# Design review: a minibinder for a Mucilaginibacter response regulator

Target sequence: MAAKILVIEDDKDILDVLEYVLEDAGYDVITAANGSVLVNINAIKPDVILIDEWLGAEKGSQHCKFLKSTTAMRHIPVVMMSAAMDIEHIADECGADAYIKKPFDIDHVTFITGSLLGNTVSNSCLPV

Starting binder sequence: SKKEMMDLLREGIKELQDIMDEPVRILNEDYGVSLEDANKIVEEIRKGATKMLIMGQKEVKKSN

Computed backbone of the complex, before any changes:
């Protein structure tokens, strides 16, 4: 079965590119514009979540904190995506497993996702 | 070539990452705007640049 990636991004054009790239890399992609999709997480059973920090009125980091504070969901790797100057701090504060700074290289997205799925995220993590 | 266009887009991505932090730093450090608010002020420009660059990369990747 292909690994399942949940992508939460409110910009339609960015979301369409992420979906294309991850599907081209062989993943099964579920897309959403905001965090309301997380009520369905037990049905979705994603293997990785990519979530943007700025989702209109929502902050992706708050959704990440929620996921990591919930026993049933804290095992799911979360990648924070943001243009914020302090994205590393934001990711550390919310317990994210990785972060991707915007603007990003689409091949870096597939590389980080693959690393988290390959269980290669030892404490010697890959370059940003 | 396809490789050359992808390399150019990657170089642009690196340069923009560096340049786009400077307005945030100035607002935060020189004008006392909170880091969260400084990031928010420039967010729309950052989103636009991201969109243009990754859509460019997608088109290069599709052009086989």

The target was a response regulator transcription factor from Mucilaginibacter, possibly a single domain of it. The 64-residue binder laid two helices across a largely nonpolar patch formed by target Ile14, Val17, Pro103, Phe104 and Ile106. Nearby lay the target's acidic Asp11, Asp13, Asp105 and Asp107 and its basic Lys101, and the site extended to target Trp54 and Ala83 through Asp86.

All structures and binding effects described here were computed predictions, not experimental findings. Every change was made to the binder and compared with the best design so far.

## 1. Gln17Leu and Asp21Glu

Gln17Leu with Asp21Glu gave a far poorer predicted binder, which could not be placed reliably on the target. Binder Gln17 had hydrogen-bonded to the backbone of target Lys101 and Pro103, while binder Asp21 had formed a salt bridge with that lysine. A leucine side chain cannot make hydrogen bonds, and glutamate holds its charge farther out, so either change may have contributed.

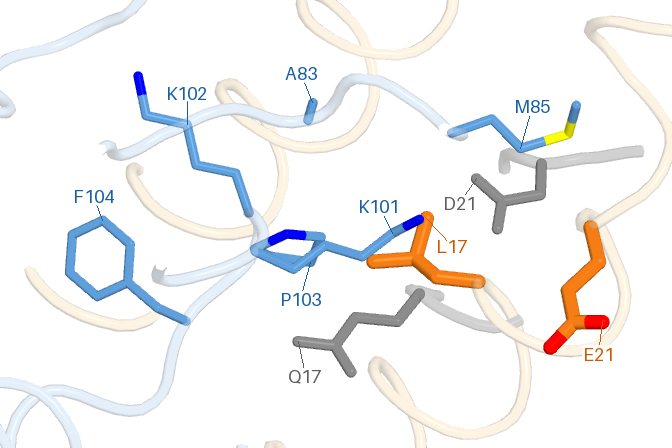
Gln17Leu and Asp21Glu overlaid on the earlier pose near target Met85, Lys101 and Pro103, with old side chains gray, new ones orange and target residues blue. These views use one predicted model apiece and draw its polar contacts as dashes; a bond that most other predictions lack is treated as absent in the text.

## 2. Lys40Tyr and Lys51Ser

Lys40Tyr and Lys51Ser were predicted to weaken binding. The tyrosine lay against target Trp54 as the lysine had. The short, neutral serine, however, gave up binder Lys51's salt bridges to target Asp11 and Asp13, the likelier cost. Binder Gln57 also lost its hydrogen bond to target Asp105.

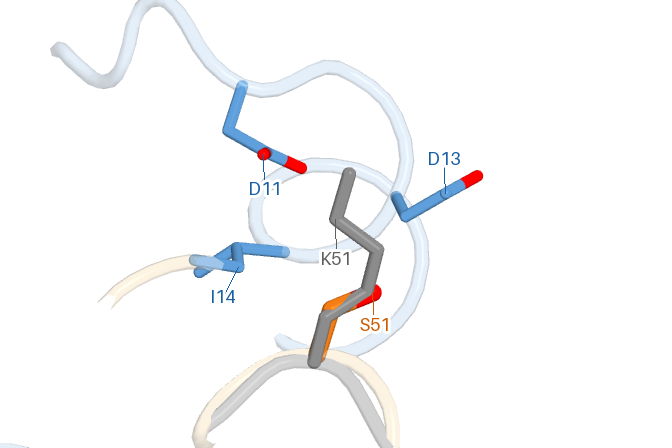
Lys51Ser beside target Asp11, Asp13 and Ile14.

## 3. Glu43His and Thr50Glu

Glu43His and Thr50Glu produced a better predicted binder, and both were carried forward. Binder Glu43 had sat close to another negative charge, target Asp52. Histidine kept the contact with target Trp54 and added Ala83. The new glutamate at binder position 50 still met target Lys102 and Pro103, but no longer Phe104. Relief of charge repulsion was a plausible explanation, although neither change was tried alone.

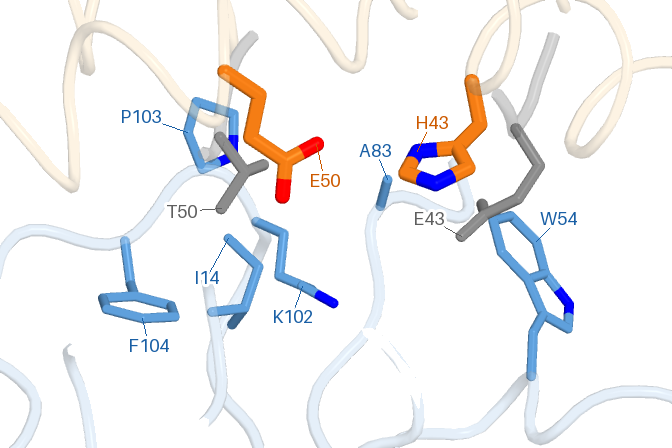
Thr50Glu and Glu43His with target Trp54, Ala83, Lys102 and Pro103.

## 4. Ile13Trp and Asp21Leu

Predicted binding weakened sharply with Ile13Trp and Asp21Leu, and no dependable pose emerged. Binder Ile13 had rested on target Pro103 and Phe104, where tryptophan may have been too bulky. Leucine, being uncharged, could not replace the salt bridge from binder Asp21 to target Lys101.

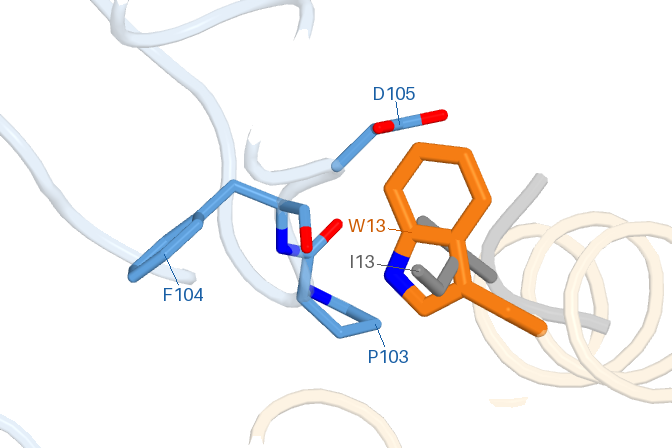
Ile13Trp near target Pro103, Phe104 and Asp105.

## 5. Arg46Lys and Ile54Thr

Arg46Lys and Ile54Thr left predicted binding about the same and were not kept. Binder Arg46 had by now been hydrogen-bonded to the backbone of target Lys102, which the replacement only grazed. Threonine retained target Val17 and Phe104 and exchanged Pro103 for Ile14. The arginine's hydrogen bond therefore seemed dispensable.

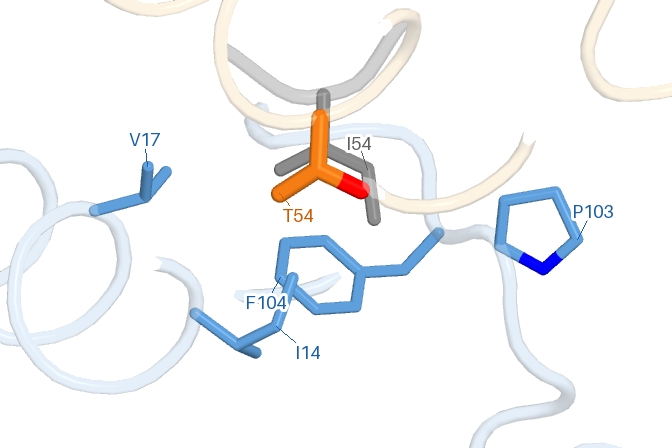
Ile54Thr among target Ile14, Val17, Pro103 and Phe104.

## 6. Glu50Asp and Ile54Met

Together, Glu50Asp and Ile54Met were predicted to strengthen binding, and both were adopted. The shorter aspartate stayed on target Pro103 and let go of Lys102. Methionine kept target Pro103 and Phe104 while reaching Ile14 instead of Val17, which binder Met55 picked up. A flexible nonpolar chain may have fitted this patch better, though its share of the gain was unknown. Binder Gln57 also switched a hydrogen bond from target Asp105 to the Phe104 backbone.

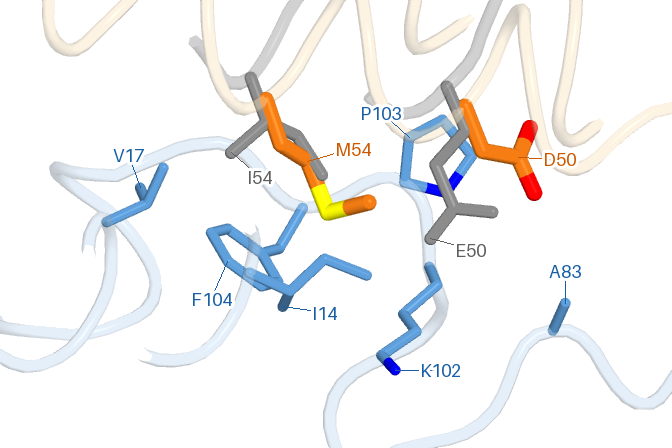
Ile54Met and Glu50Asp with target Ile14, Val17, Pro103 and Phe104.

## 7. Leu35Met and Met55Leu

With Leu35Met and Met55Leu, predicted binding was essentially unchanged, so the best design so far stood. The new methionine touched target Met85 as well as Asp86, and the leucine preserved contacts with target Asp13 and Val17. Both positions appeared to tolerate a similarly sized nonpolar residue.

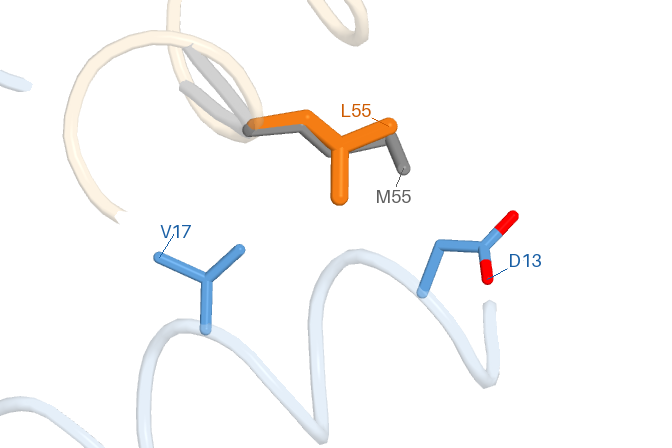
Met55Leu next to target Asp13 and Val17.

## 8. Arg25Ser and Lys61Val

Arg25Ser plus Lys61Val made a poorer predicted binder. Binder position 25 only brushed target Met85 before and after. Binder Lys61, by contrast, had lain against target Tyr20 and Ile106 and formed a salt bridge with Asp24. Valine was uncharged and scarcely reached these residues, which probably mattered more.

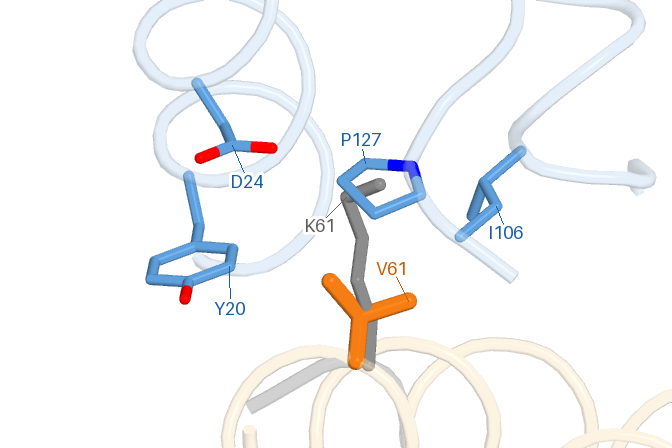
Lys61Val near target Tyr20, Asp24 and Ile106.

## 9. Asp21Glu and Leu35Phe

Asp21Glu and Leu35Phe were predicted to weaken binding greatly. Glutamate stayed against target Met85 but lost the salt bridge to Lys101, while phenylalanine added a contact with target Met85. Two hydrogen bonds also disappeared, from binder Gln17 to the target Lys101 backbone and from binder Asn39 to target Asp86. The larger side chains may have disturbed their polar neighbours.

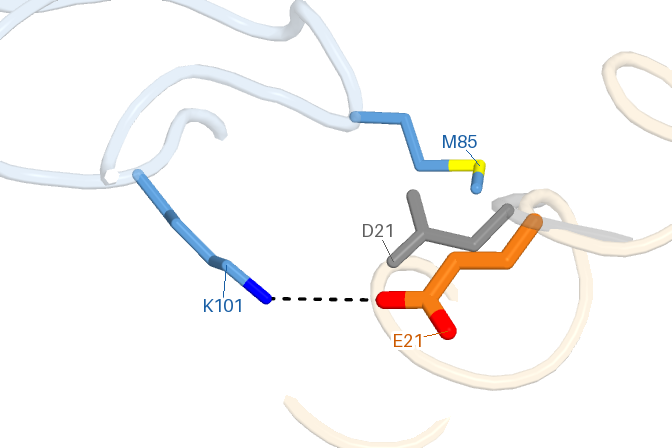
Asp21Glu beside target Met85 and Lys101.

## 10. Asp21Glu and Lys51Gln

A far poorer predicted binder resulted from Asp21Glu and Lys51Gln. Glutamine offered a hydrogen bond to target Asp11 in place of salt bridges to Asp11 and Asp13. This time the glutamate kept its bridge to target Lys101, yet binder Gln17 again lost its bond to that residue's backbone. Length as well as charge might thus matter at binder position 21, although Asp21Glu always came with another change.

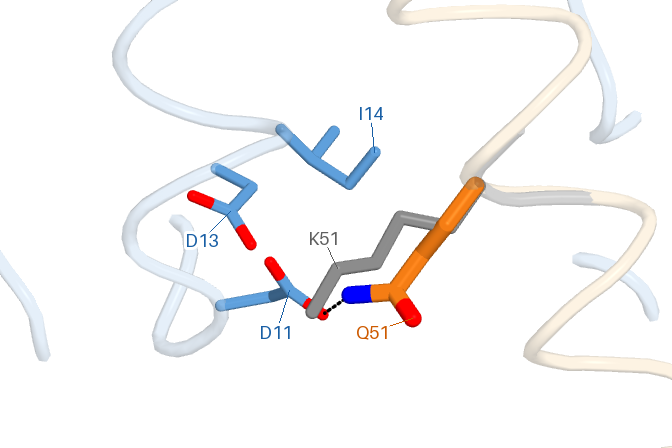
Lys51Gln with target Asp11, Asp13 and Ile14.

## 11. Arg10Gly and Asp50His

Arg10Gly combined with Asp50His was predicted to weaken binding severely. Glycine removed binder Arg10's salt bridges to target Asp105 and Asp107, and may also have loosened the first helix. Histidine gained contacts with target Lys102 and Phe104, including a backbone hydrogen bond to the latter, while binder Gln17 lost hold of target Lys101. The new contacts apparently could not offset the losses.

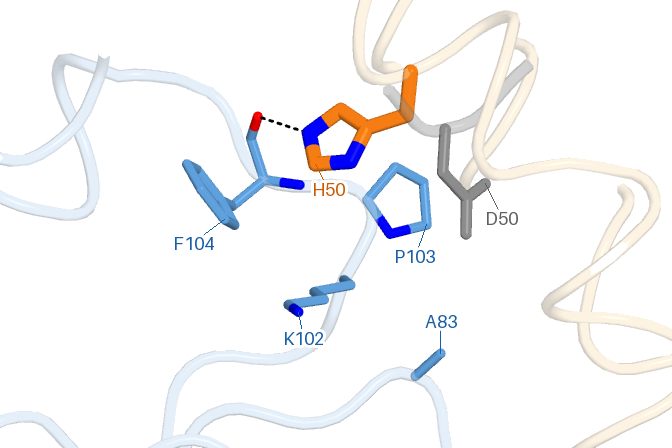
Asp50His near target Ala83, Lys102, Pro103 and Phe104.

## 12. Arg25Ala and Leu35Pro

The variant with Arg25Ala and Leu35Pro was a much poorer predicted binder. Neither new residue touched the target consistently, whereas binder Leu35 had rested on target Asp86 and binder Arg25 had skimmed target Met85. Such modest losses hardly explained the result; proline may have distorted the second helix.

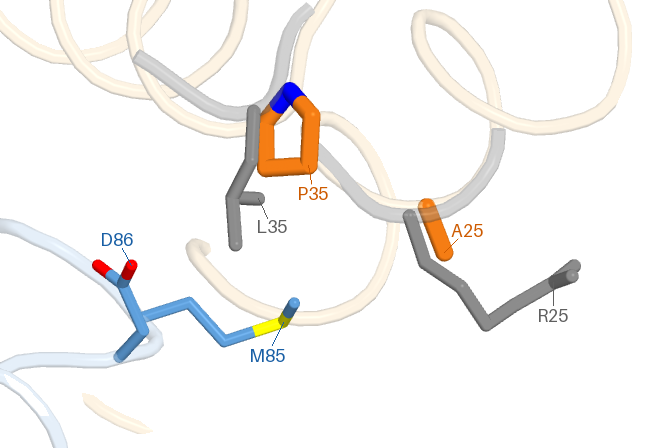
Leu35Pro and Arg25Ala by target Met85 and Asp86.

## 13. Gln17Trp and Arg46Phe

Gln17Trp and Arg46Phe yielded a better predicted binder, which became the best design so far. Tryptophan lay against target Lys101 and Pro103, keeping the backbone hydrogen bond to Pro103 but not to Lys101. Its ring offers both a broad surface and an NH donor, which the leucine of trial 1 lacked. Phenylalanine gave up the bond to target Lys102 and found no lasting partner. The contacts pointed to tryptophan, but no variant separated the two changes.

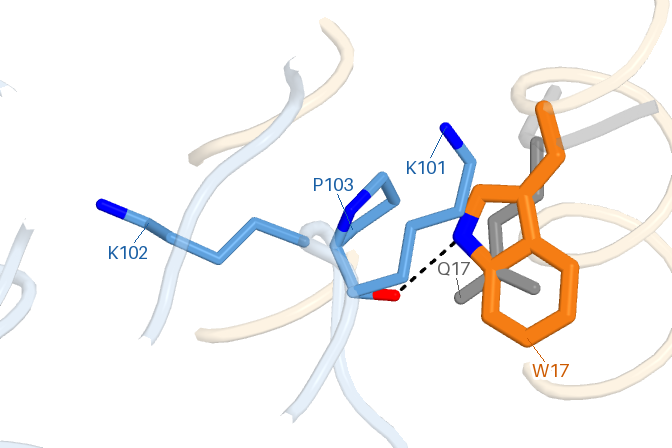
Gln17Trp alongside target Lys101, Lys102 and Pro103.

## 14. Met6His and Leu16Lys

Met6His and Leu16Lys were predicted to weaken binding drastically, leaving the binder's placement uncertain. Binder Met6 had covered target Ile106, and binder Leu16 had touched target Pro103. Polar or charged replacements were probably ill suited to these nonpolar partners.

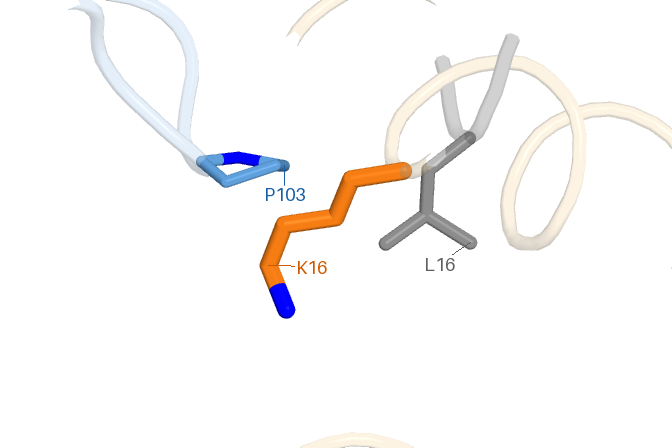
Leu16Lys overlaid on the earlier pose near target Pro103.

## 15. Ile13Lys and Met54Thr

Introducing Ile13Lys and Met54Thr gave a far poorer predicted binder. Lysine reached target Phe104 and Asp105 as well as Pro103, but brought a charge against nonpolar rings. Threonine lost target Lys102 and Pro103 while gaining Val17. Because threonine had been tolerated here in trial 5, suspicion fell partly on the lysine, though losing methionine may also have been costly.

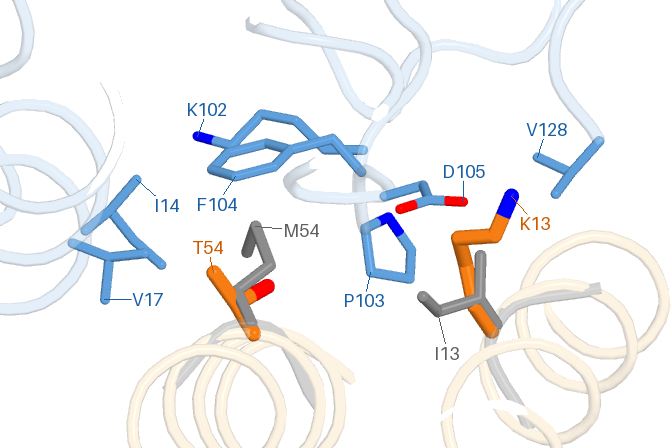
Met54Thr and Ile13Lys with target Ile14, Val17, Pro103, Phe104 and Asp105.

## 16. Glu36Lys and His43Tyr

Predicted binding weakened with Glu36Lys and His43Tyr. Reversing the charge at binder position 36 removed its salt bridge to target Lys59, a likely cost. Tyrosine met target Trp54 and Ala83 just as histidine had, though elsewhere binder Met54 slipped off target Lys102 and Pro103.

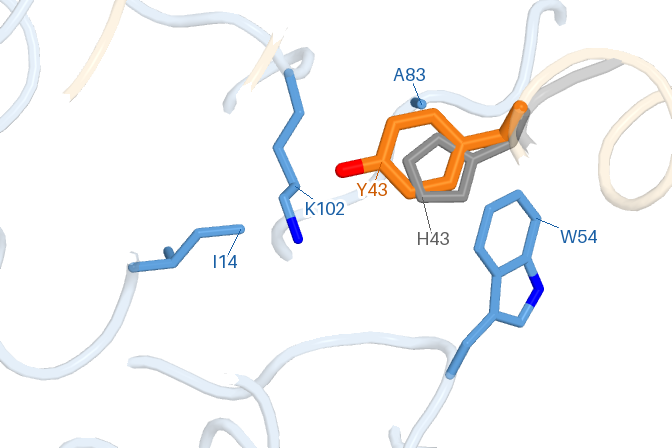
His43Tyr near target Trp54 and Ala83.

## 17. Arg10His and Ile13Met

Arg10His with Ile13Met made a much poorer predicted binder. Histidine, shorter and mostly neutral, still touched target Asp105 but formed no salt bridge to it or to Asp107. Methionine made only glancing contact with target Pro103. Taken with trial 11, this suggested that the acidic pair favored a long, positive side chain.

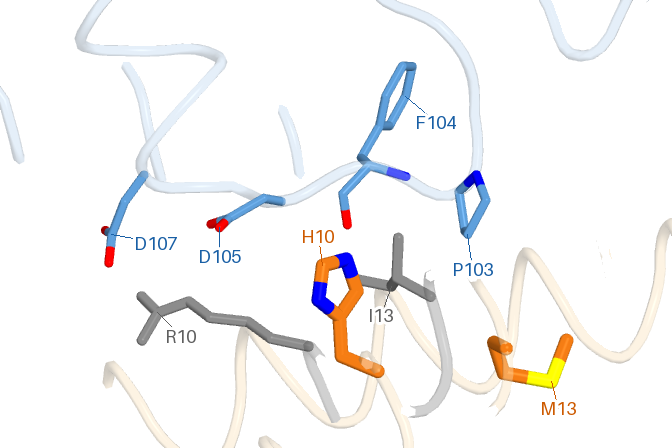
Arg10His and Ile13Met beside target Pro103, Asp105 and Asp107.

## 18. Trp17Glu and Gln57Lys

Trp17Glu and Gln57Lys were predicted to weaken binding greatly, and the modelled pose was unreliable. Glutamate lacked the ring and hydrogen-bond donor that binder Trp17 had presented to target Pro103. Binder Gln57 had bonded to the backbone of target Phe104 and Ile106. Its amide can both donate and accept hydrogen bonds, so lysine was probably a poor substitute.

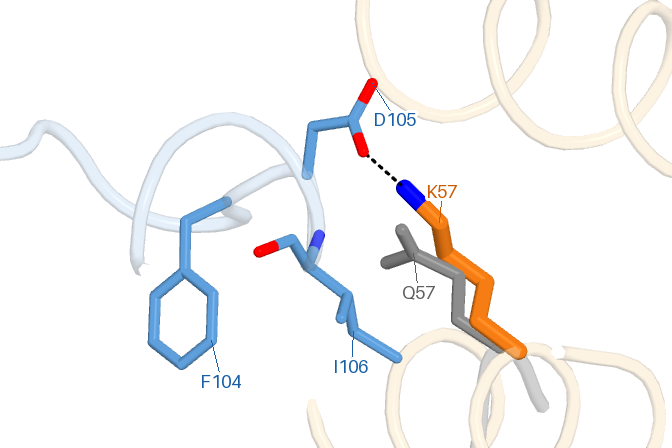
Gln57Lys next to target Phe104, Asp105 and Ile106.

## 19. Lys51Gln and Lys58Tyr

Lys51Gln and Lys58Tyr produced a far poorer predicted binder with no trustworthy pose. Binder Lys58 had lain along target Val17 and Tyr20, and how tyrosine fitted there could not be judged. Glutamine removed the charge facing target Asp11 and Asp13, a plausible cause shared with trials 2 and 10.

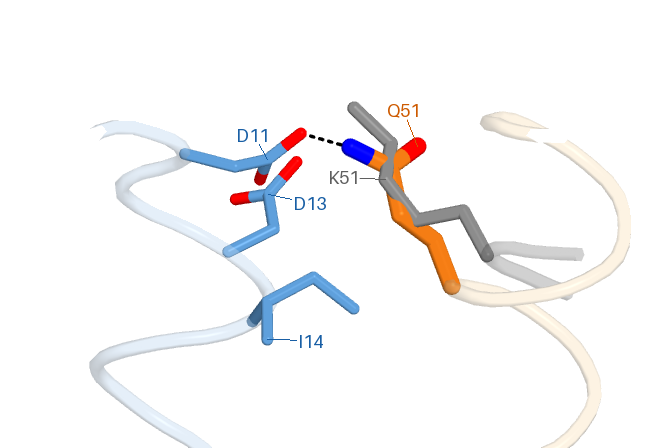
Lys51Gln near target Asp11, Asp13 and Ile14.

## The final design

The overall best came from trial 13 and was a far better predicted binder than the start, with a confidently modelled interface. Its net changes were Gln17Trp, Glu43His, Arg46Phe, Thr50Asp and Ile54Met.

Final sequence: SKKEMMDLLREGIKELWDIMDEPVRILNEDYGVSLEDANKIVHEIFKGADKMLMMGQKEVKKSN

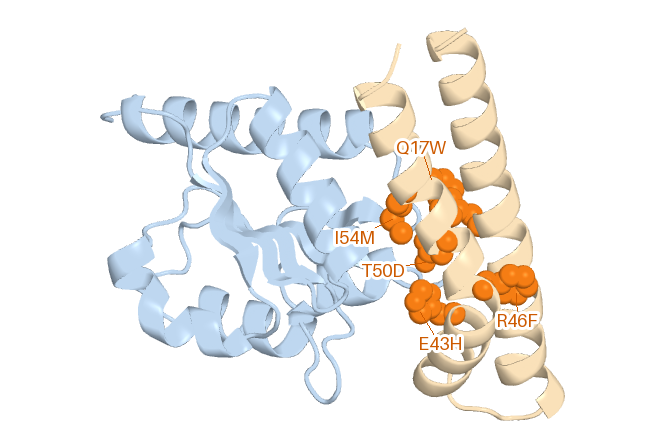
The final complex, with the target pale blue, the binder pale orange and side chains that differ from the start as orange spheres.

## What this target wants from a binder

Since changes came in pairs, preferences at single positions remained inferences. The predictions favored nonpolar cover over target Pro103 and its surroundings, supplied by binder Met6, Ile13, Leu16, Trp17 and Met54. They also favored side chains able to hydrogen-bond to the target backbone there, as binder Trp17 and Gln57 did.

Around that patch, they favored complementary charges: binder Arg10 for target Asp105 and Asp107, binder Lys51 for target Asp11 and Asp13, binder Lys61 for target Asp24, binder Asp21 for target Lys101, and binder Glu36 for target Lys59. Histidine appeared to suit binder position 43 and aspartate position 50, while position 46 did not need arginine, and positions 35 and 55 accepted leucine or methionine.

The predictions argued against breaking those salt bridges, lengthening binder Asp21, placing an acid near target Asp52, putting charge at binder positions 13, 16 or 17, crowding position 13, or introducing proline into the second helix.